The target was a YARHG domain-containing protein from unclassified Deltaproteobacteria, possibly a single domain of it: MHATWVSLLVWVLLIPEYWVPAVPGREDLGDFRVGKWASAGEFPTLAECEQFRATTIGITSAQGALDAAARFNSGMCLDKEEAQKYLSR

The starting binder was a 123-residue nanobody, numbered here sequentially: QVQLQESGGGLVQAGSSLRLACAATGSISSSLLLGWYRQAPGKQRGMVAIIINGDITFYADSVKGRFTISRDNAKNTVYLQMNSLKPEDTATYYCHALTRDGVYVGGSLVHYWGQGTQVTVSS

The site lay mostly on the target's helices, where F52, I59 and F72 offered nonpolar surface alongside E48 and Q51, and extended to a strand running from A38 to F43. At the start, the binder's L32, L33, I52, L98 and L109 gathered around target F52, while its framework residues Y37 and M47 covered target I59. Binder N53 and R100 formed hydrogen bonds to the strand's backbone. All structures and binding outcomes described here came from computation, and none was measured experimentally.

Round 1 made the CDR3 replacement L109N, which was predicted to bind far worse than the starting design. The leucine had rested against target E48, Q51 and F52, whereas the asparagine variant could not be placed reliably on the target. Asparagine is similar in size but polar, so the likely cost was the loss of nonpolar cover beside the target's aromatic ring.

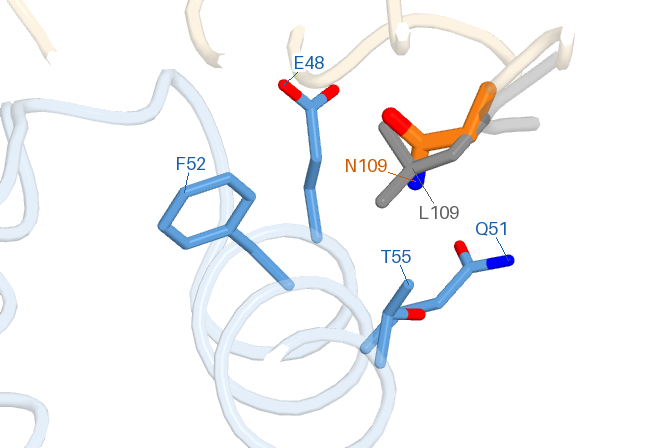
L109N is overlaid on the earlier pose, with the old side chain gray, the new one orange, and target E48, Q51, F52 and T55 blue. Throughout, dashed lines are the polar contacts of just the one model drawn; some don't hold up in repeat predictions, and the text doesn't count them.

Round 2 tried L109F, and the variant was predicted to bind better. Phenylalanine met the same target residues as leucine: E48, Q51 and F52. Its ring kept the position nonpolar and may have fitted that surface more fully in this background. This became the best design so far.

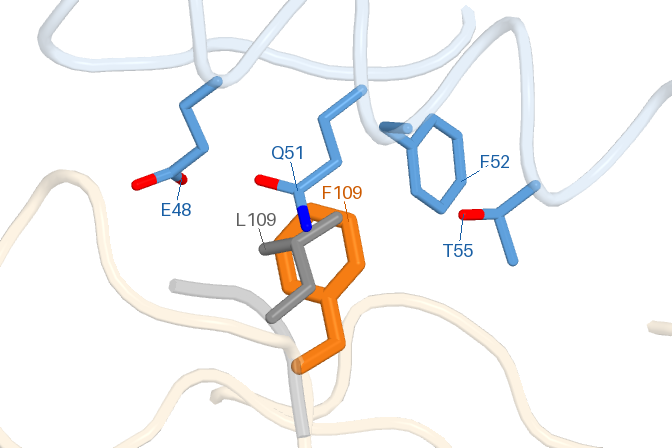
L109F is shown with target E48, Q51, F52 and T55.

In round 3, G106K in CDR3 made predicted binding worse and was dropped. The glycine had only grazed target E48, and the lysine formed no lasting contact despite its complementary charge. The backbone of binder G107 gained a hydrogen bond to target Q51, suggesting that the loop had shifted on losing a flexible residue.

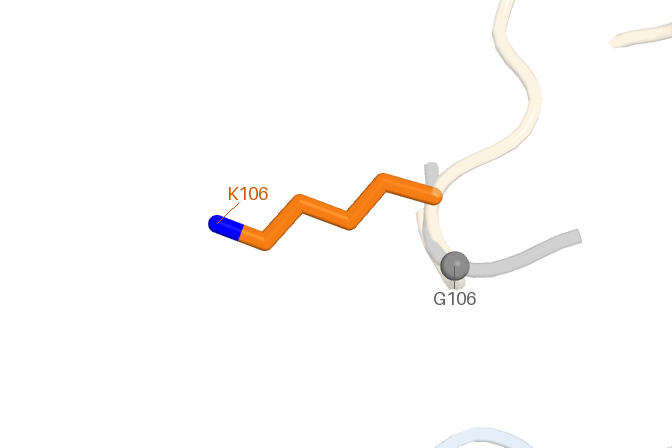
G106K is shown, with no target residue near enough to draw.

Round 4 introduced H111E in CDR3 and was predicted to bind worse. Neither side chain held a steady contact with the target. Elsewhere, binder I56 gained contact with target A40, but binder M47 left target I59, and binder N53 lost both target A40 and its hydrogen bond to target S39. The effect appeared indirect, and histidine was retained.

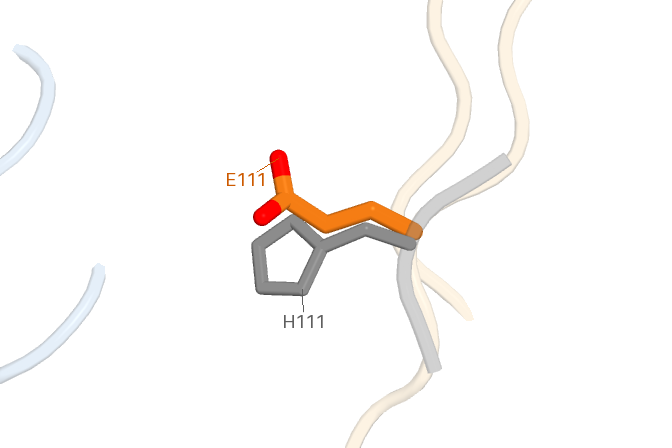
H111E is shown, with no target residue in drawing range.

With G54T in CDR2, round 5 gave a design predicted to bind worse, and it was set aside. Like the glycine, the threonine did not engage the target. Binder I52 gained contact with target F52 while binder N53 lost contact with target A40, so the added side chain may have disturbed its neighbours.

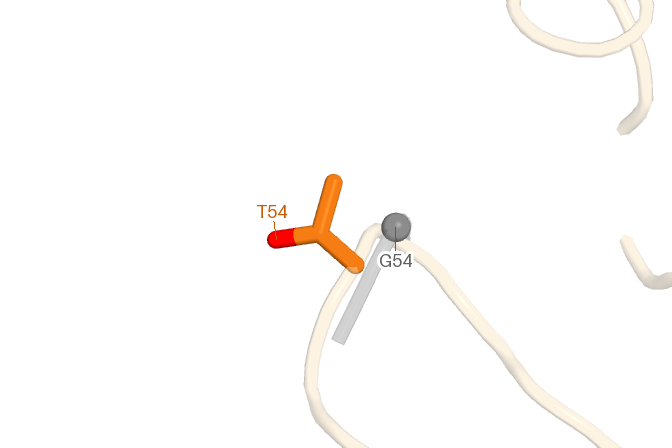
G54T is shown without any nearby target residue.

Round 6 combined I52L/N53S/G54T in CDR2, and predicted binding improved. Binder L52 kept the isoleucine's contacts with target A40 and F72. Binder S53 only brushed target A40 and G41, and the hydrogen bond to the target's S39 backbone passed from binder N53 to T54. Binder L33 also gained contact with target F52. The threonine that had been unhelpful alone thus reached the strand in a different setting, perhaps because a smaller neighbour let the loop settle differently. No single replacement could be credited, and all three were carried forward.

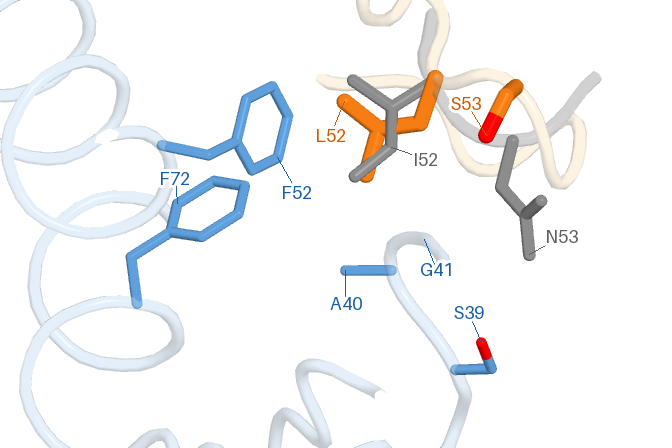
I52L and N53S are shown with target S39, A40, G41, F52 and F72.

Round 7 tested L34M in CDR1 and left predicted binding about the same. Neither residue made a persistent contact with the target, consistent with a conservative exchange outside the interface. The leucine stayed.

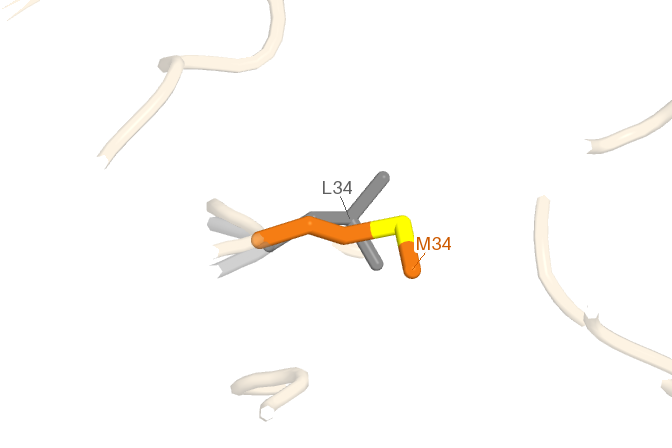
L34M is shown, with no target residue close enough to appear.

Round 8 brought together I56T/F58W/L98Y, a set predicted to bind far worse. In the binder's CDR2, I56 had lightly touched target I15, A38 and S39, and F58 had lain against target I15, A68, R71 and F72. In CDR3, L98 had met target F52. The variant had no dependable pose and was discarded. Two enlarged side chains might have crowded the interface, although the three changes could not be separated.

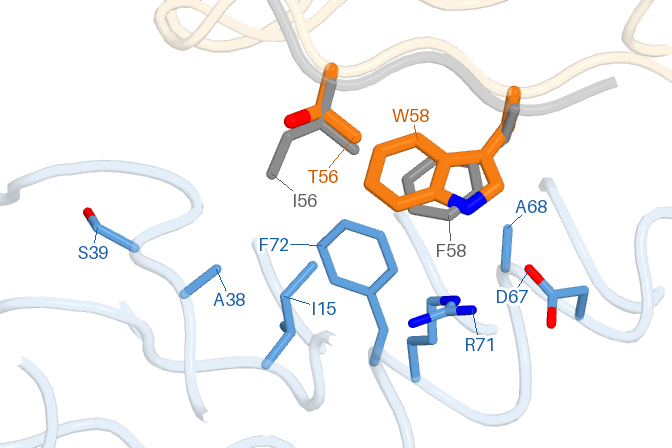
F58W and I56T are shown with target I15, A38, S39, D67, A68, R71 and F72.

For L32W/F58K/F109Y in round 9, the prediction was far worse binding, and the set was rejected. Binder L32 in CDR1 had contacted target F43 and F52, while the two phenylalanines had occupied the patches around target F72 and F52. No trustworthy arrangement emerged afterwards. A lysine near target R71, a bulky tryptophan and an added hydroxyl were each possible liabilities.

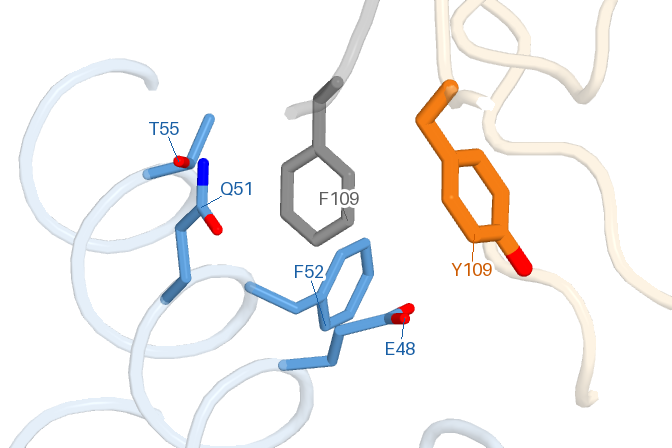
F109Y is overlaid on the earlier pose beside target E48, Q51, F52 and T55.

Round 10 made the reversion F109L, which was predicted to bind about as well as the best design so far. Both residues contacted target E48, Q51 and F52. The ring's advantage in round 2 was therefore not evident after the CDR2 changes, and nonpolar character seemed to matter more than aromaticity. F109 remained in place.

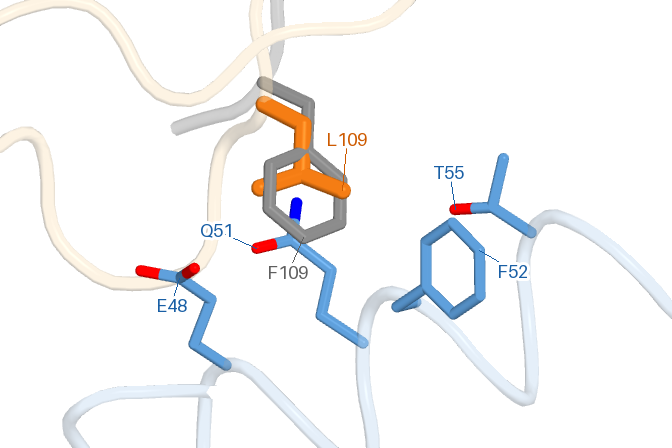
F109L is shown beside target E48, Q51, F52 and T55.

In round 11, the F58L variant was predicted to bind better. The leucine gave up target I15 but kept A68, R71 and F72. Binder L33 gained contact with target I59, binder I50 reached target F72, and binder D61 formed a hydrogen bond to the backbone of target L66, although binder M47 lost target T60. A smaller nonpolar residue may have allowed the surrounding surfaces to close together. This became the best design so far.

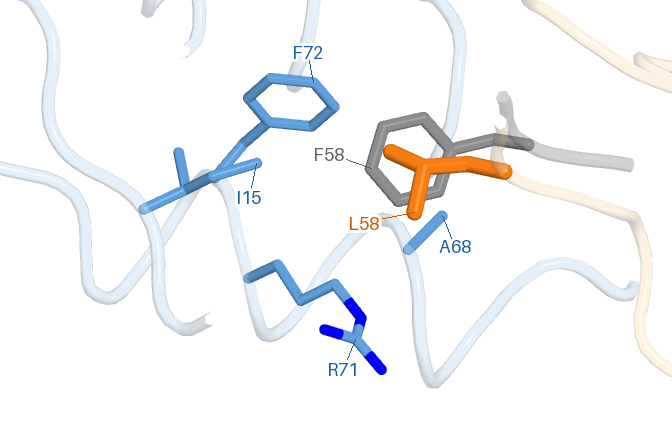
F58L is shown with target I15, A68, R71 and F72.

Round 12 applied L33V/L98P/S108P, and predicted binding became far worse. Binder L33 had spanned target F52 and I59, binder L98 had met target F52 and T55, and binder S108 had skimmed target Q51. The variant could not be positioned with confidence and was not kept. Valine has less reach than leucine, and two prolines could have distorted CDR3, but neither explanation was tested alone.

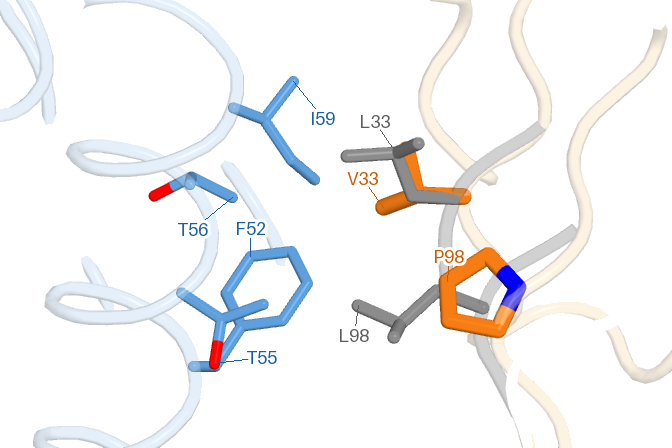
L33V and L98P are overlaid on the earlier pose with target F52, T55, T56 and I59.

H111W, tried in round 13, was predicted to bind worse. The histidine had made only glancing contact with target T55, whereas tryptophan lay against target I59. At the same time, binder I50 lost target F72, binder L98 lost target T55, and binder D61 lost its hydrogen bond to target L66. The large ring seemed to gain its contact by displacing others, and histidine was again retained.

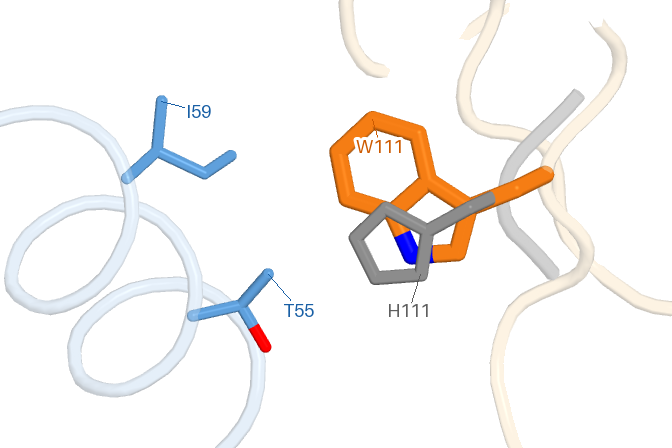
H111W is shown with target T55 and I59.

Round 14 tested I50V/L58F/S108T and yielded worse predicted binding. Binder F58 recovered target I15, but the shorter V50 no longer reached target F72, and T108, like the serine, scarcely met target Q51. New contacts joined binder M47 to target Q63 and binder T54 to target A40. However, binder L33 and Y37 both left target I59, and the hydrogen bond to target L66 disappeared. This partly reversed round 11, though the phenylalanine could not be blamed alone. None of the three was adopted.

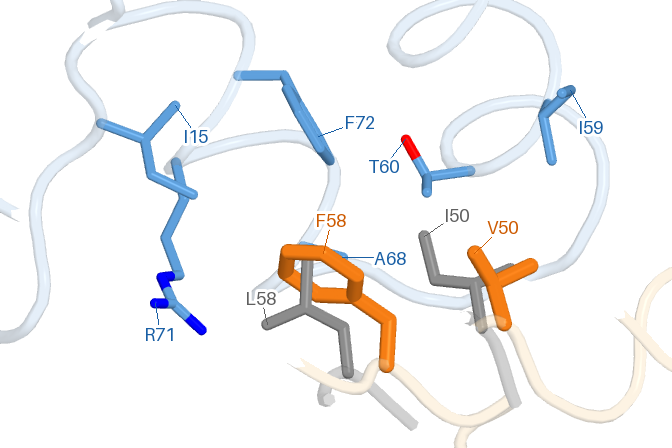
L58F and I50V are shown with target I15, I59, T60, A68, R71 and F72.

Round 15 placed V105P in CDR3, with essentially no change in predicted binding. Neither valine nor proline touched the target steadily in this background, which probably explained the tolerance. Binder K64 came near the like-charged target R71 without an evident net cost. The valine was kept.

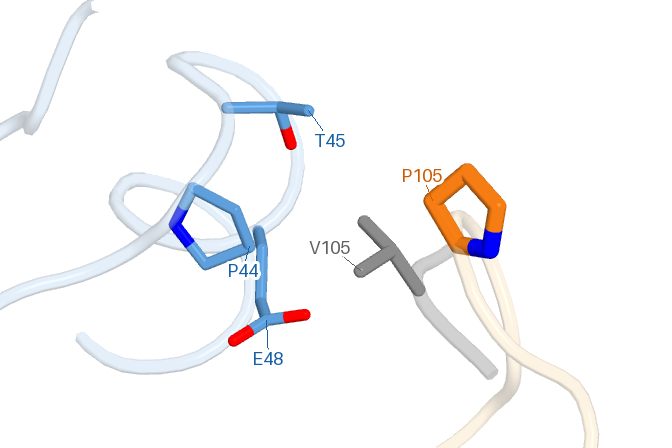
V105P is shown with target P44, T45 and E48.

In round 16, L52F/S108G/V110Y was predicted to bind far worse. The binder's new phenylalanine kept target A40 and F72 and added the target's own F52. Binder G108 stayed at the margin of target Q51, and position 110 remained out of contact. Elsewhere, binder M47 lost target I59, binder D61 and R100 lost their hydrogen bonds to target L66 and E42, and binder K64 approached target R71. Extra bulk or an altered CDR3 may have unseated these outlying contacts, and the set was discarded.

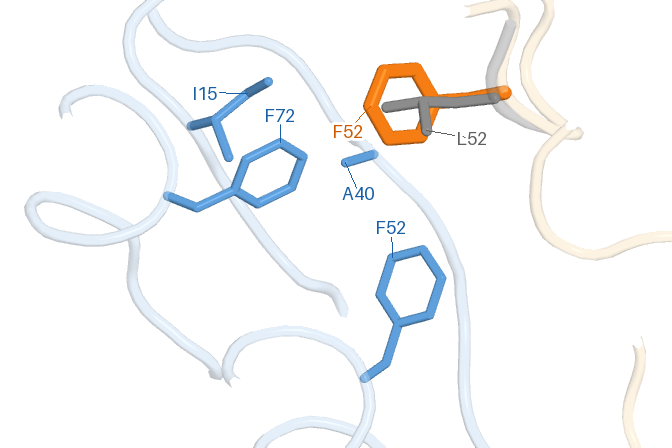
Binder replacement L52F is shown with target I15, A40, F52 and F72.

Round 17 combined L98I/G106K/F109S in CDR3, giving far worse predicted binding. Binder L98 and F109 had both leaned on target F52, while G106 had lacked a steady partner. The variant found no reliable pose and was rejected. A polar residue at 109 recalled round 1, and G106K had been unfavourable alone, but the share of each replacement was unresolved.

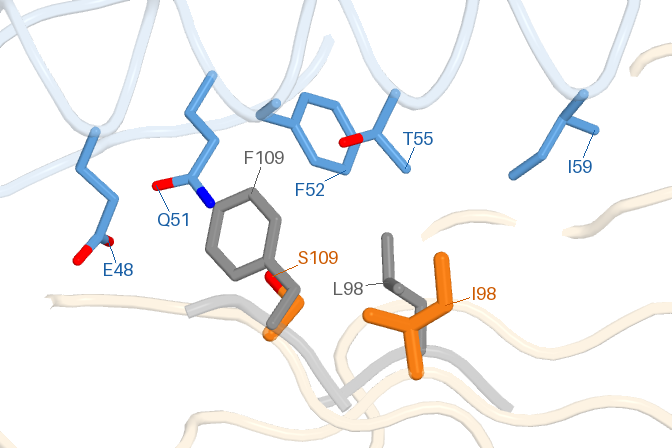
F109S and L98I are overlaid on the earlier pose with target E48, Q51, F52, T55 and I59.

The best design overall came from round 11, carried I52L/N53S/G54T/F58L/L109F, and was predicted to bind far better than the start, with a confidently modelled interface: QVQLQESGGGLVQAGSSLRLACAATGSISSSLLLGWYRQAPGKQRGMVAIILSTDITLYADSVKGRFTISRDNAKNTVYLQMNSLKPEDTATYYCHALTRDGVYVGGSFVHYWGQGTQVTVSS

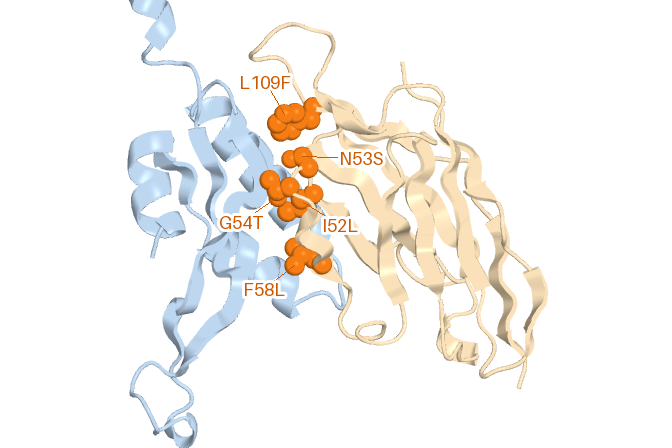
The whole final complex is shown with the target pale blue, the binder pale orange, and side chains that differ from the start as orange spheres.

Taken together, the predictions favoured a nonpolar binding face built from side chains of suitable size. Binder L32, L33, L98 and F109 surrounded target F52, with either leucine or phenylalanine serving at 109. Binder L33, Y37 and M47 covered target I59. Binder I50, L52 and L58 met target F72, and leucine was preferred to phenylalanine at 58. Polar contacts bordered this face: binder T54 bonded to the backbone of target S39, binder D61 to the backbones of target G64 and L66, and binder R100 to that of target E42. Salt bridges joined binder R100 to target E48 and binder K64 to target D67, although positions 61, 64 and 100 were never varied.

The predictions disfavoured asparagine at binder position 109, lysine at 106, glutamate or tryptophan at 111, and threonine at 54 without its accompanying CDR2 changes. Combinations that put larger rings, a charge or proline into the nonpolar face also fared poorly, though their members were not tested singly. The favoured binder covered target F52, I59 and F72 with moderately sized hydrophobic residues while keeping the surrounding hydrogen bonds within reach.